Researcher: The target is the DUF1801 domain-containing protein from a Chitinophagales bacterium.

Target sequence: MNDLDVFFHDLPRGEKEIALRLRELVLAAAPDFEEKFSYGVPYYFRHSRITCIWPASAPGGPKRGVFIGICRGHLMSNTQGLIEMGNRMQFGLIRYYDVKEIKAEPLMEILQEAIMVDDEIFRAKKIRNRSAGKRR

Starting minibinder: SELIERFADIFAAVFAPYFDEAQVSAFKEEYRKKLRKIAENLPPEEHYEEFKEVFIDFIEEFIDDSFQEKAIQLMEDKLAQ

The two are predicted to dock like this:
């Protein structure tokens, strides 16, 4: 059992149920996600930070339940209306208080869009770096 | 130290528009830890530039590319005050 498995296993029951379901959906969205502990919570990486799972019991967590964070929430279409931006210009989140609130299909659409955004940014950086090298 | 707390306060102000308050607090504490290590291991005349380098590293890691120039400029502006 790795450190991430221990983190999820040790969560209080209400938070654990939500967090495990979110983890399942996140890993289903991209089997090649790199799952890392970052600042006390699980983060999911491809080219950069894409999403995180933040339970109430973790530092900086919500008062209750779990949220899933969208690291570039400002770039999401949010056609599902699920992403809360608050006053934040970048980080978005979706709050869950019960595992039954998780609607897999719209959440999967959001996760897949977040993966695409990450890929597009990476591709744009790769082109810019190639162009900067040619300028000398 | 006074320089570490000045940099940490500016750090929080630069990050606050983009992230949740609790995230900014967590990032600020990690930044402060890195600055303390620098202060323990390098002479005072190197602190300012090293603190700034670490600040930029955090900006590049967490703040989206579209905001990075603005965030760096705000850091520079606040440090100049």
């Amino acid at each position: 059992m790795n450190d991430l498995d221990v983190f999820f296993h040790d969560l209080p029951r209400g938070e654990k149920e939500i967090a495990l379901r979110l983890r399942e959906l996140v890993l289903a969205a991209a089997p090649d996600f790199e799952e890392k502990f970052s600042y006390g919570v699980p983060y999911y990486f491809r080219h950069s930070r894409i999403t995180c799972i933040w339970p109430a019991s973790a530092p900086g967590g919500p008062k209750r339940g779990v949220f899933i964070g969208i690291c570039r929430g400002h770039l999401m279409s949010n056609t599902q209306g699920l992403i809360e931006m608050g006053n934040r210009m970048q980080f978005g989140l979706i709050r869950y208080y019960d595992v039954k609130e998780i609607k897999a299909e719209p959440l999967m659409e959001i996760l897949q869009e977040a993966i695409m955004v990450d890929d597009e940014i990476f591709r744009a950086k790769k082109i810019r770096n190639r162009s900067a090298g040619k300028r000398r | 130290s006074e320089l570490i707390e000045r940099f940490a306060d500016i750090f929080a102000a630069v990050f606050a528009p983009y992230f949740d308050e609790a995230q900014v607090s967590a990032f600020k504490e990690e930044y402060r830890k890195k600055l303390r290590k620098i202060a323990e291991n390098l002479p005072p005349e190197e602190h300012y530039e090293e603190f700034k380098e670490v600040f930029i590293d955090f900006i590049e890691e967490f703040i989206d590319d579209s905001f990075q120039e603005k965030a760096i400029q705000l850091m520079e502006d606040k440090l100049a005050q």

Modeller: All structures and binding effects here are computed predictions, not measurements.

Researcher: Binder D65 lies against target K125 and forms a salt bridge with it. Does D to V at position 65 improve binding, or is it a liability?

Modeller: Neither; it's predicted to be neutral. Valine makes no lasting contact, which suggests the salt bridge is dispensable. The starting design remains the parent sequence.

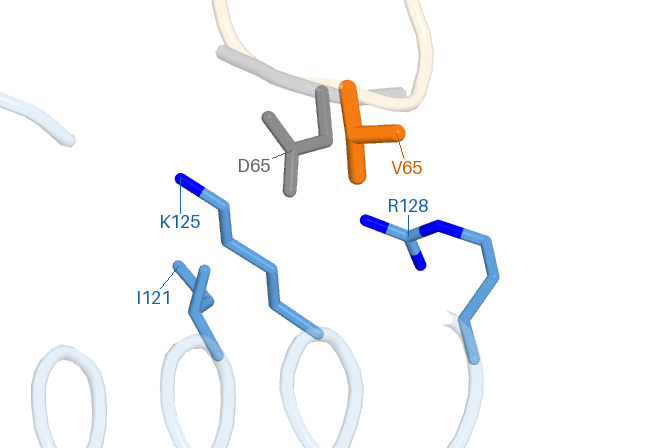
D to V at position 65, with the old side chain gray, the new one orange, and target I121, K125 and R128 blue. Only one of the repeated predictions is pictured each time, with dashes for its possible hydrogen bonds; the text counts only contacts that most of the models share.

Researcher: Binder F62 rests on target Y39 and R49, and its backbone hydrogen-bonds to target Q90. Suppose we introduce F to Y at position 62?

Modeller: Predicted binding weakens. Tyrosine keeps those contacts and adds hydrogen bonds to Y39 and R49, but these may not repay the cost of stripping water from its hydroxyl.

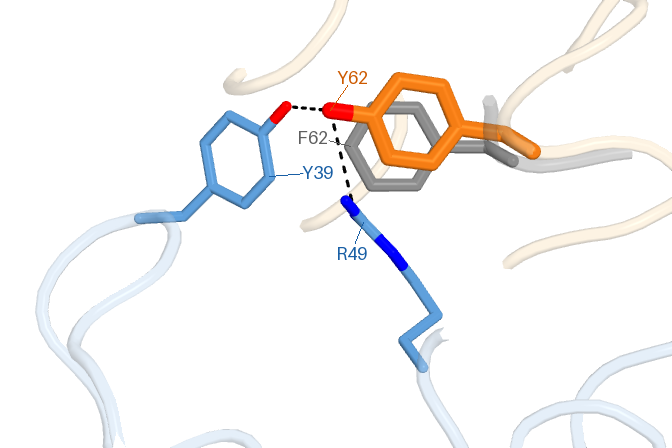
F to Y at position 62, beside target Y39 and R49.

Researcher: Binder D20 pairs with target R88, S66 grazes target H74, and F67 sits against target H74 and M89. How do D to N at position 20, S to A at 66 and F to H at 67 affect the favourability of binding?

Modeller: It goes down in the prediction. N20 touches R88 without a salt bridge, A66 makes no stable contact, and H67 meets H74 and hydrogen-bonds to M89's backbone. Losing either the charge or the nonpolar ring could be responsible.

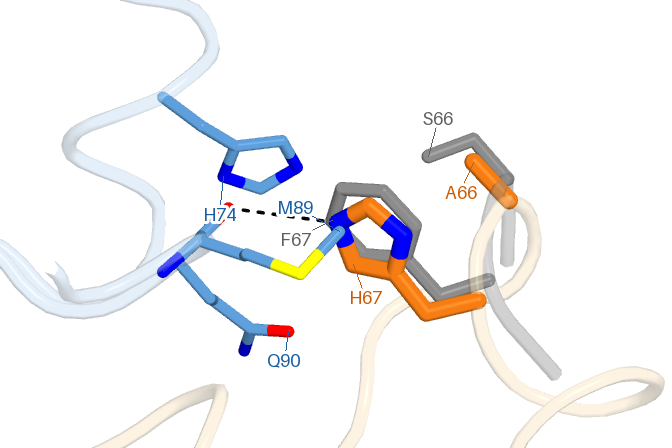
F to H at position 67 and S to A at 66, with target H74, M89 and Q90.

Researcher: Binder F19 contacts target Q90 and F91, F27 contacts target Y39, and D64 bonds with target R72, H74 and Q90. Would F to I at position 19, F to Q at 27 and D to E at 64 be worth keeping?

Modeller: No, predicted binding declines sharply. No reliable bound arrangement emerges, so contacts cannot explain the loss.

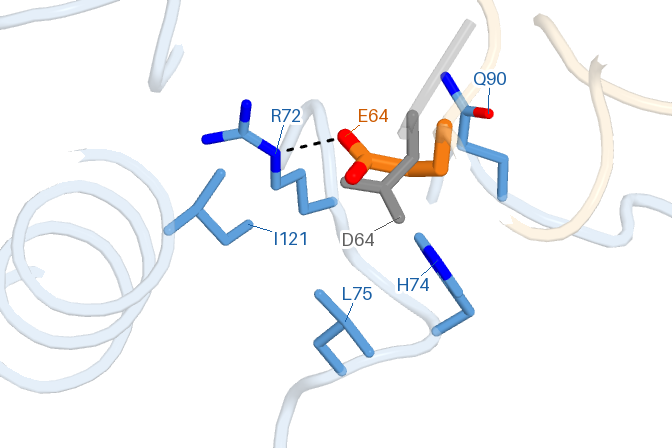
D to E at position 64, near target R72, H74 and Q90.

Researcher: Does F to Q at position 67 alone hurt, replacing the ring against target H74 and M89?

Modeller: Yes, it hurts modelled binding badly. Glutamine only brushes target H74, M89 and Q90. Binder A26 gains contact with target W54, but binder D64 loses its hydrogen bond to H74. The ring probably supplies packing that a flexible polar chain cannot.

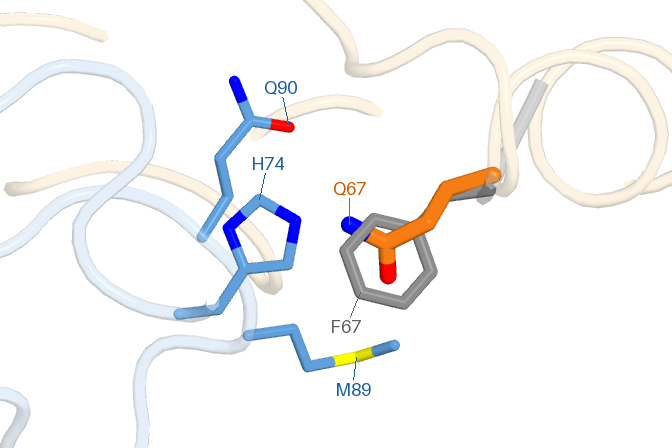
F to Q at position 67, with target H74, M89 and Q90.

Researcher: Binder Y18 lies on target M89 and Q90 and pairs backbones with target F91; binder D64 and S66 adjoin target H74. What happens with Y to R at position 18, D to N at 64 and S to K at 66?

Modeller: Computed binding gets much weaker, and the binder's placement becomes uncertain. Every swap shifts the charge positive, which may suit this arginine-rich site poorly, but none is isolated.

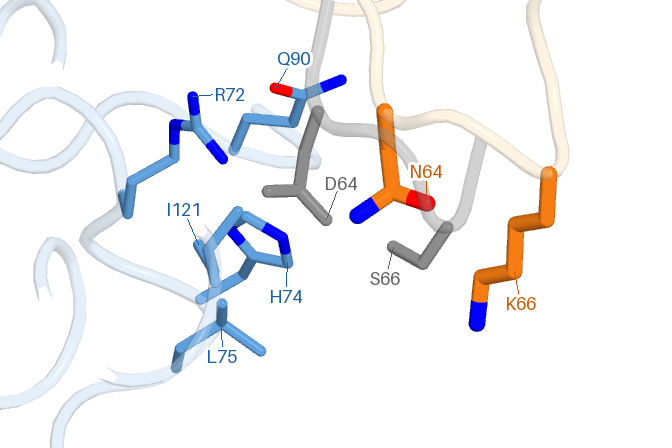
D to N at position 64 and S to K at 66, near target R72, H74 and Q90.

Researcher: Back at the ring against target Y39 and R49, does F to L at position 62 improve binding, or is it a liability?

Modeller: It improves predicted binding and enters the parent sequence. Leucine preserves the contacts, while binder D20 reaches target L93, A26 reaches target W54, and E61 hydrogen-bonds to target Y39. A smaller nonpolar side chain may let the surfaces settle closer.

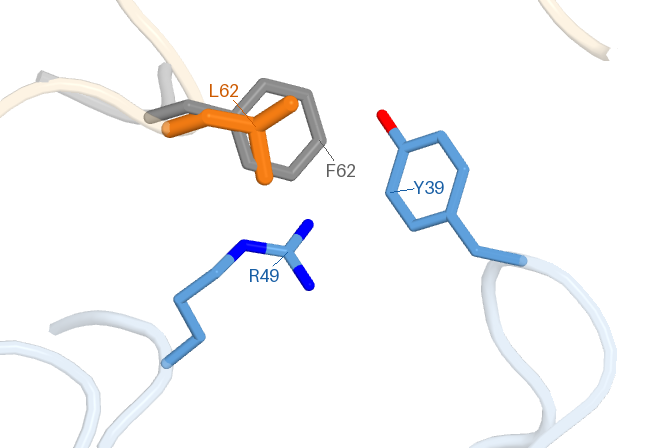
F to L at position 62, beside target Y39 and R49.

Researcher: Binder A22 touches target G60, D64 pairs with target R72, and F67 covers target H74, M89 and Q90. Suppose we introduce A to V at position 22, D to E at 64 and F to Q at 67?

Modeller: Binding is expected to weaken greatly. V22 adds contact with the target's G61 and F67, and E64 keeps the salt bridge, but Q67 only skims M89. Binder F58 and E61 lose interactions with target Y39. Given its effect alone, Q67 is the likeliest cause.

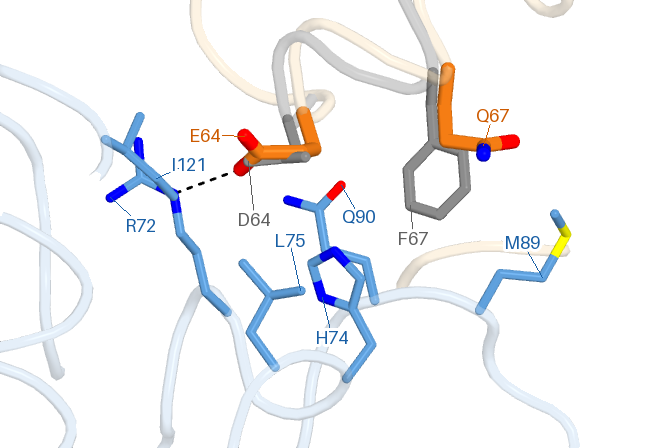
D to E at position 64 and F to Q at 67, with target R72, H74, M89 and Q90.

Researcher: Binder E60 has no persistent target contact. How does E to R at position 60 affect the favourability of binding?

Modeller: It is essentially unaffected in the prediction. Arginine finds no steady partner either, probably explaining why reversing the charge matters little. The parent sequence stays.

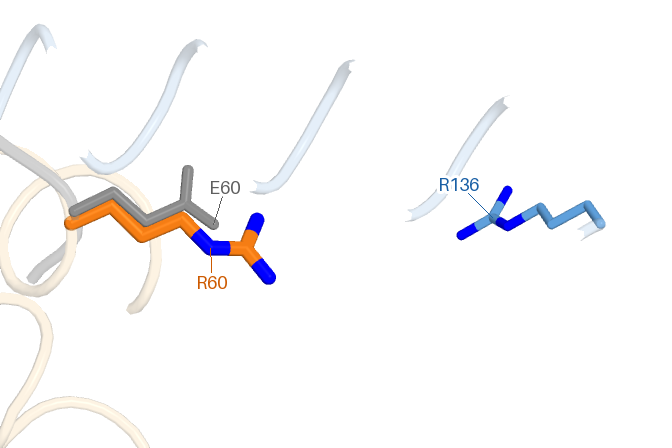
E to R at position 60, with target R136.

Researcher: Binder F58 leans on target Y39. Would F to W at position 58 be worth keeping?

Modeller: No, modelled binding declines. Tryptophan still meets Y39, but binder E61 loses its hydrogen bond there, perhaps because the larger ring disturbs the local fit.

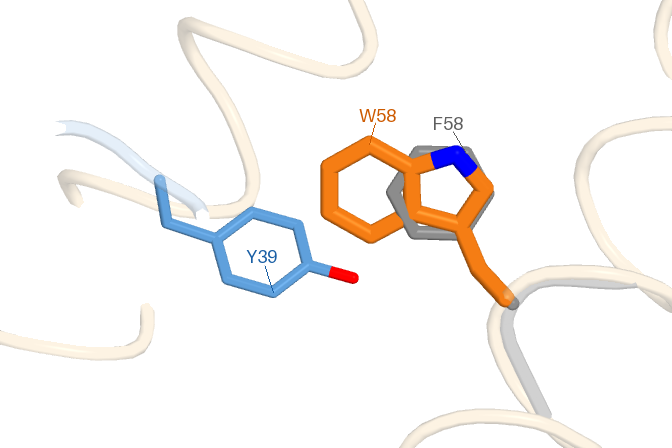
F to W at position 58, beside target Y39.

Researcher: Binder F58, E61 and L62 all contact target Y39, and E61 forms a salt bridge with target R49. Do F to Q at position 58, E to P at 61 and L to F at 62 hurt?

Modeller: Yes, predicted binding suffers severely. Q58 hydrogen-bonds to Y39 and F62 spreads onto target S38 and Y43, but P61 lacks the salt bridge, and packing shifts elsewhere. Proline may distort this helix, and the step also undoes the helpful leucine swap.

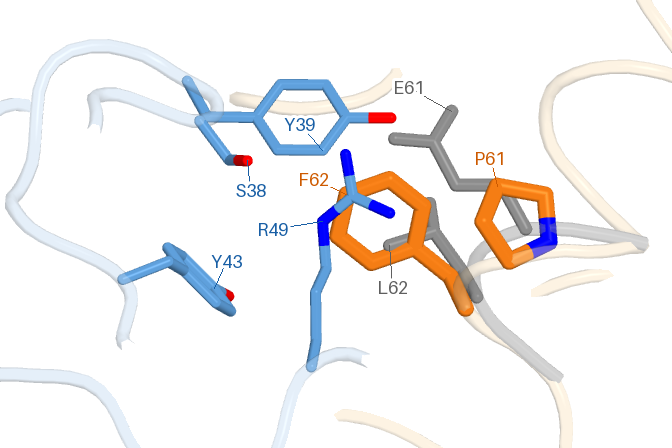
L to F at position 62 and E to P at 61, with target S38, Y39, Y43 and R49.

Researcher: Binder Y18 rests on target M89 and Q90, E61 bonds with target Y39 and R49, and I63 grazes Q90. What happens with Y to F at position 18, E to H at 61 and I to W at 63?

Modeller: Computed binding gets far weaker. F18 and W63 match their predecessors' contacts, whereas H61 hardly reaches R49. Binder F19 slips off Q90, and binder D64 loses its hydrogen bond to target H74. Removing the acid is a plausible cause, though tryptophan's bulk could contribute.

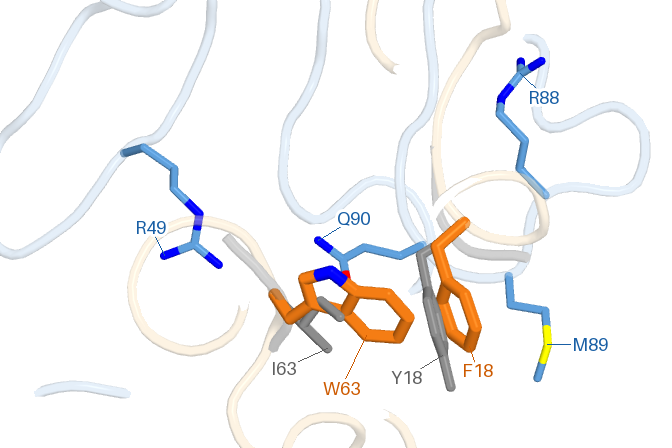
Y to F at position 18 and I to W at 63, with target R49, R88, M89 and Q90.

Researcher: Binder E61 and D65 pair with target R49 and K125 respectively, and binder F67 covers target H74, M89 and Q90. Do E to D at position 61, D to E at 65 and F to W at 67 improve binding, or are they a liability?

Modeller: Neither; the prediction is neutral, so the parent sequence stands. D61 still bonds with target Y39 and R49, E65 switches to target R128, and W67 covers the same patch, though binder D64's hydrogen bond to H74 goes. Conserving charge and aromatic character appears sufficient.

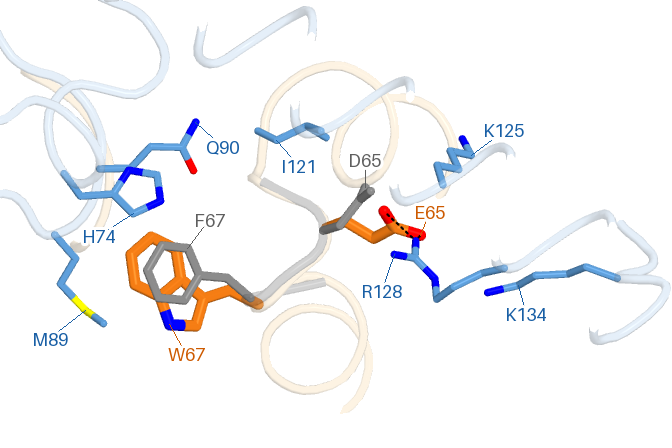
F to W at position 67 and D to E at 65, with target H74, M89, Q90, K125 and R128.

Researcher: Binder F19 nestles against target Q90 and F91, while binder E60 has no regular partner. Suppose we introduce F to D at position 19 and E to W at 60?

Modeller: Binding is expected to weaken substantially. D19 scarcely meets the target, W60 stays unengaged, and binder F58 and E61 lose their hold on target Y39. A charge probably substitutes poorly for a ring beside F91, although the swaps aren't separated.

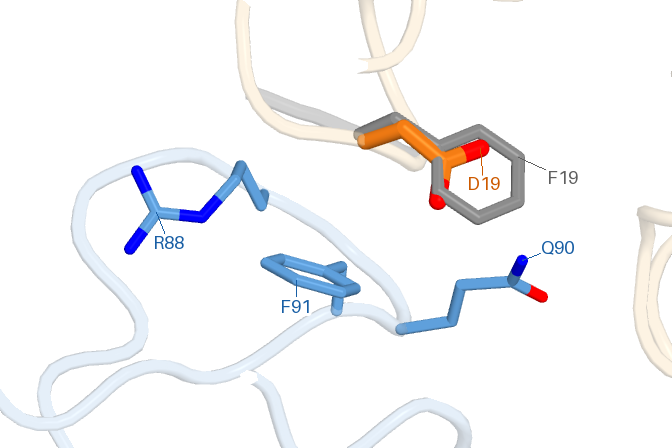
F to D at position 19, near target R88, Q90 and F91.

Researcher: Binder D20 forms salt bridges with target R88 and R95 and touches target L93; binder L74 has no stable target contact. How do D to V at position 20 and L to S at 74 affect the favourability of binding?

Modeller: It goes up in the prediction, and both join the parent sequence. V20 fits against target R88 and F91, S74 remains unengaged, and binder A26 leaves target W54. Nonpolar packing may outweigh the solvent-exposed charges, but an indirect effect of serine is possible.

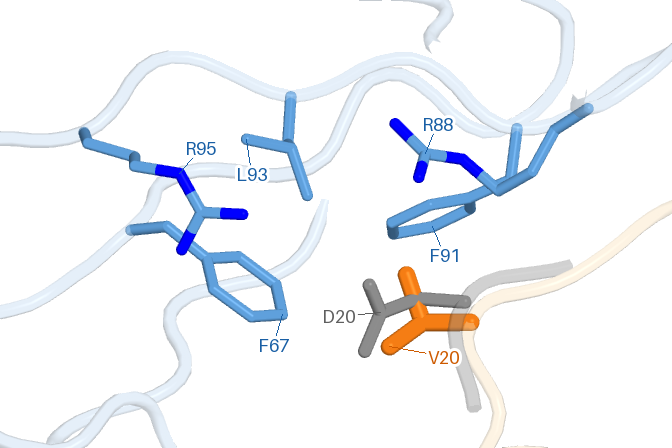
D to V at position 20, with target R88, F91, L93 and R95.

Researcher: Binder A22 touches target G60, Q23 hydrogen-bonds to target Y43 and lies on target W54 and F91, and A26 grazes target Y39. Would A to G at position 22, Q to P at 23 and A to V at 26 be worth keeping?

Modeller: Yes, predicted binding improves, and all enter the parent sequence. G22 only brushes G60, P23 retains W54, and V26 fits against target Y39, W54 and P59. Filling that nonpolar patch may drive the gain, though credit belongs to the set.

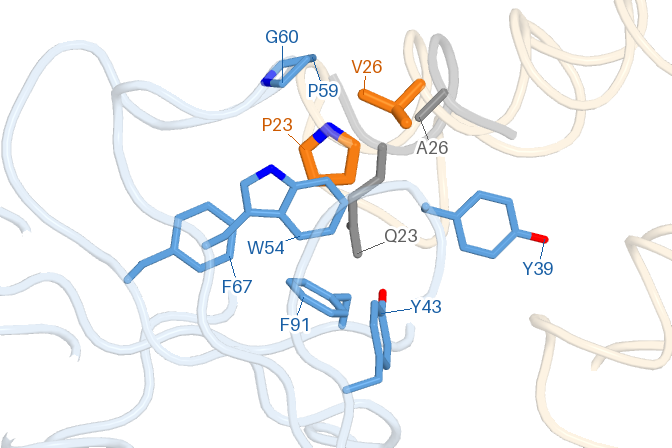
Q to P at position 23 and A to V at 26, with target Y39, Y43, W54 and P59.

Researcher: Binder D64 forms a salt bridge with target R72 and hydrogen bonds with target H74 and Q90. Does D to A at position 64 hurt?

Modeller: No, modelled binding is essentially unchanged, and the parent sequence stays. Only the backbone bond to Q90 survives, suggesting the side chain's bonds add little net benefit.

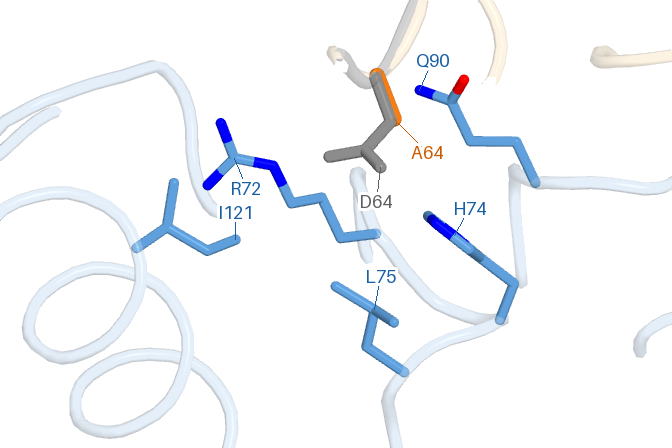
D to A at position 64, near target R72, H74 and Q90.

Researcher: What happens with F to L at position 58, replacing a ring on target Y39?

Modeller: Predicted binding is roughly unchanged, so phenylalanine stays. Leucine only skims Y39, implying that close packing from here is optional.

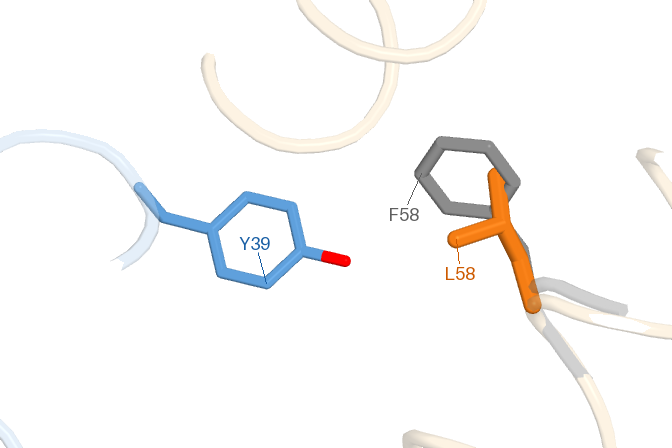
F to L at position 58, beside target Y39.

Researcher: Binder F27 and L62 both meet target Y39, and L62 also meets target R49. Do F to T at position 27 and L to M at 62 improve binding, or are they a liability?

Modeller: They're a major predicted liability. Both still touch Y39, but M62 leaves R49, binder V26 leaves target W54, and binder F58 and E61 lose interactions with Y39. Either swap could unsettle this cluster.

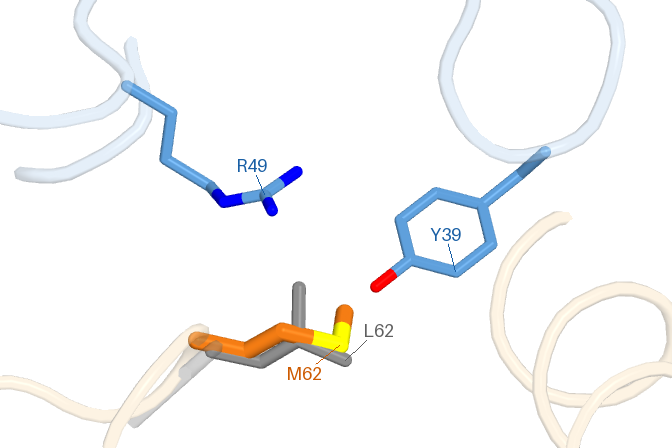
L to M at position 62, beside target Y39 and R49.

Researcher: Which design comes out best overall?

Modeller: The one carrying V20, G22, P23, V26, L62 and S74. It is predicted to bind far better than the start, with a confidently modelled interface.

Final sequence: SELIERFADIFAAVFAPYFVEGPVSVFKEEYRKKLRKIAENLPPEEHYEEFKEVFIDFIEELIDDSFQEKAIQSMEDKLAQ

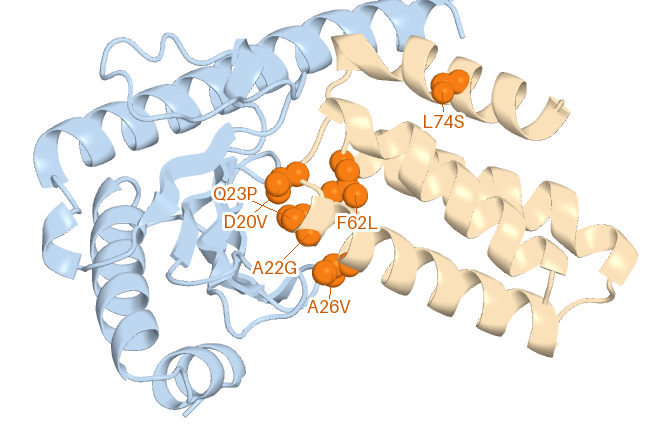
The final complex, with the target pale blue, the binder pale orange and side chains differing from the start as orange spheres.

Researcher: What does this target want from a binder?

Modeller: The predictions favour well-fitted nonpolar packing. Around target Y39, R49 and W54, that means leucine at binder position 62, an acid at 61, F27 retained, and G22, P23 and V26 as a set. Along target R88 to F91, binder P17 and Y18 supply backbone hydrogen bonds, while F19 and V20 supply packing, the valine being favoured together with S74. Against target H74 and M89, binder position 67 appears to need a large aromatic such as phenylalanine or tryptophan.

They disfavour glutamine at binder position 67, tyrosine at 62 and tryptophan at 58, along with combinations that remove the acid at 61 or the rings at 18, 19 or 27. The salt bridges from binder positions 64 and 65 each appear expendable, so extra polar bonds alone are a poor guide to predicted binding.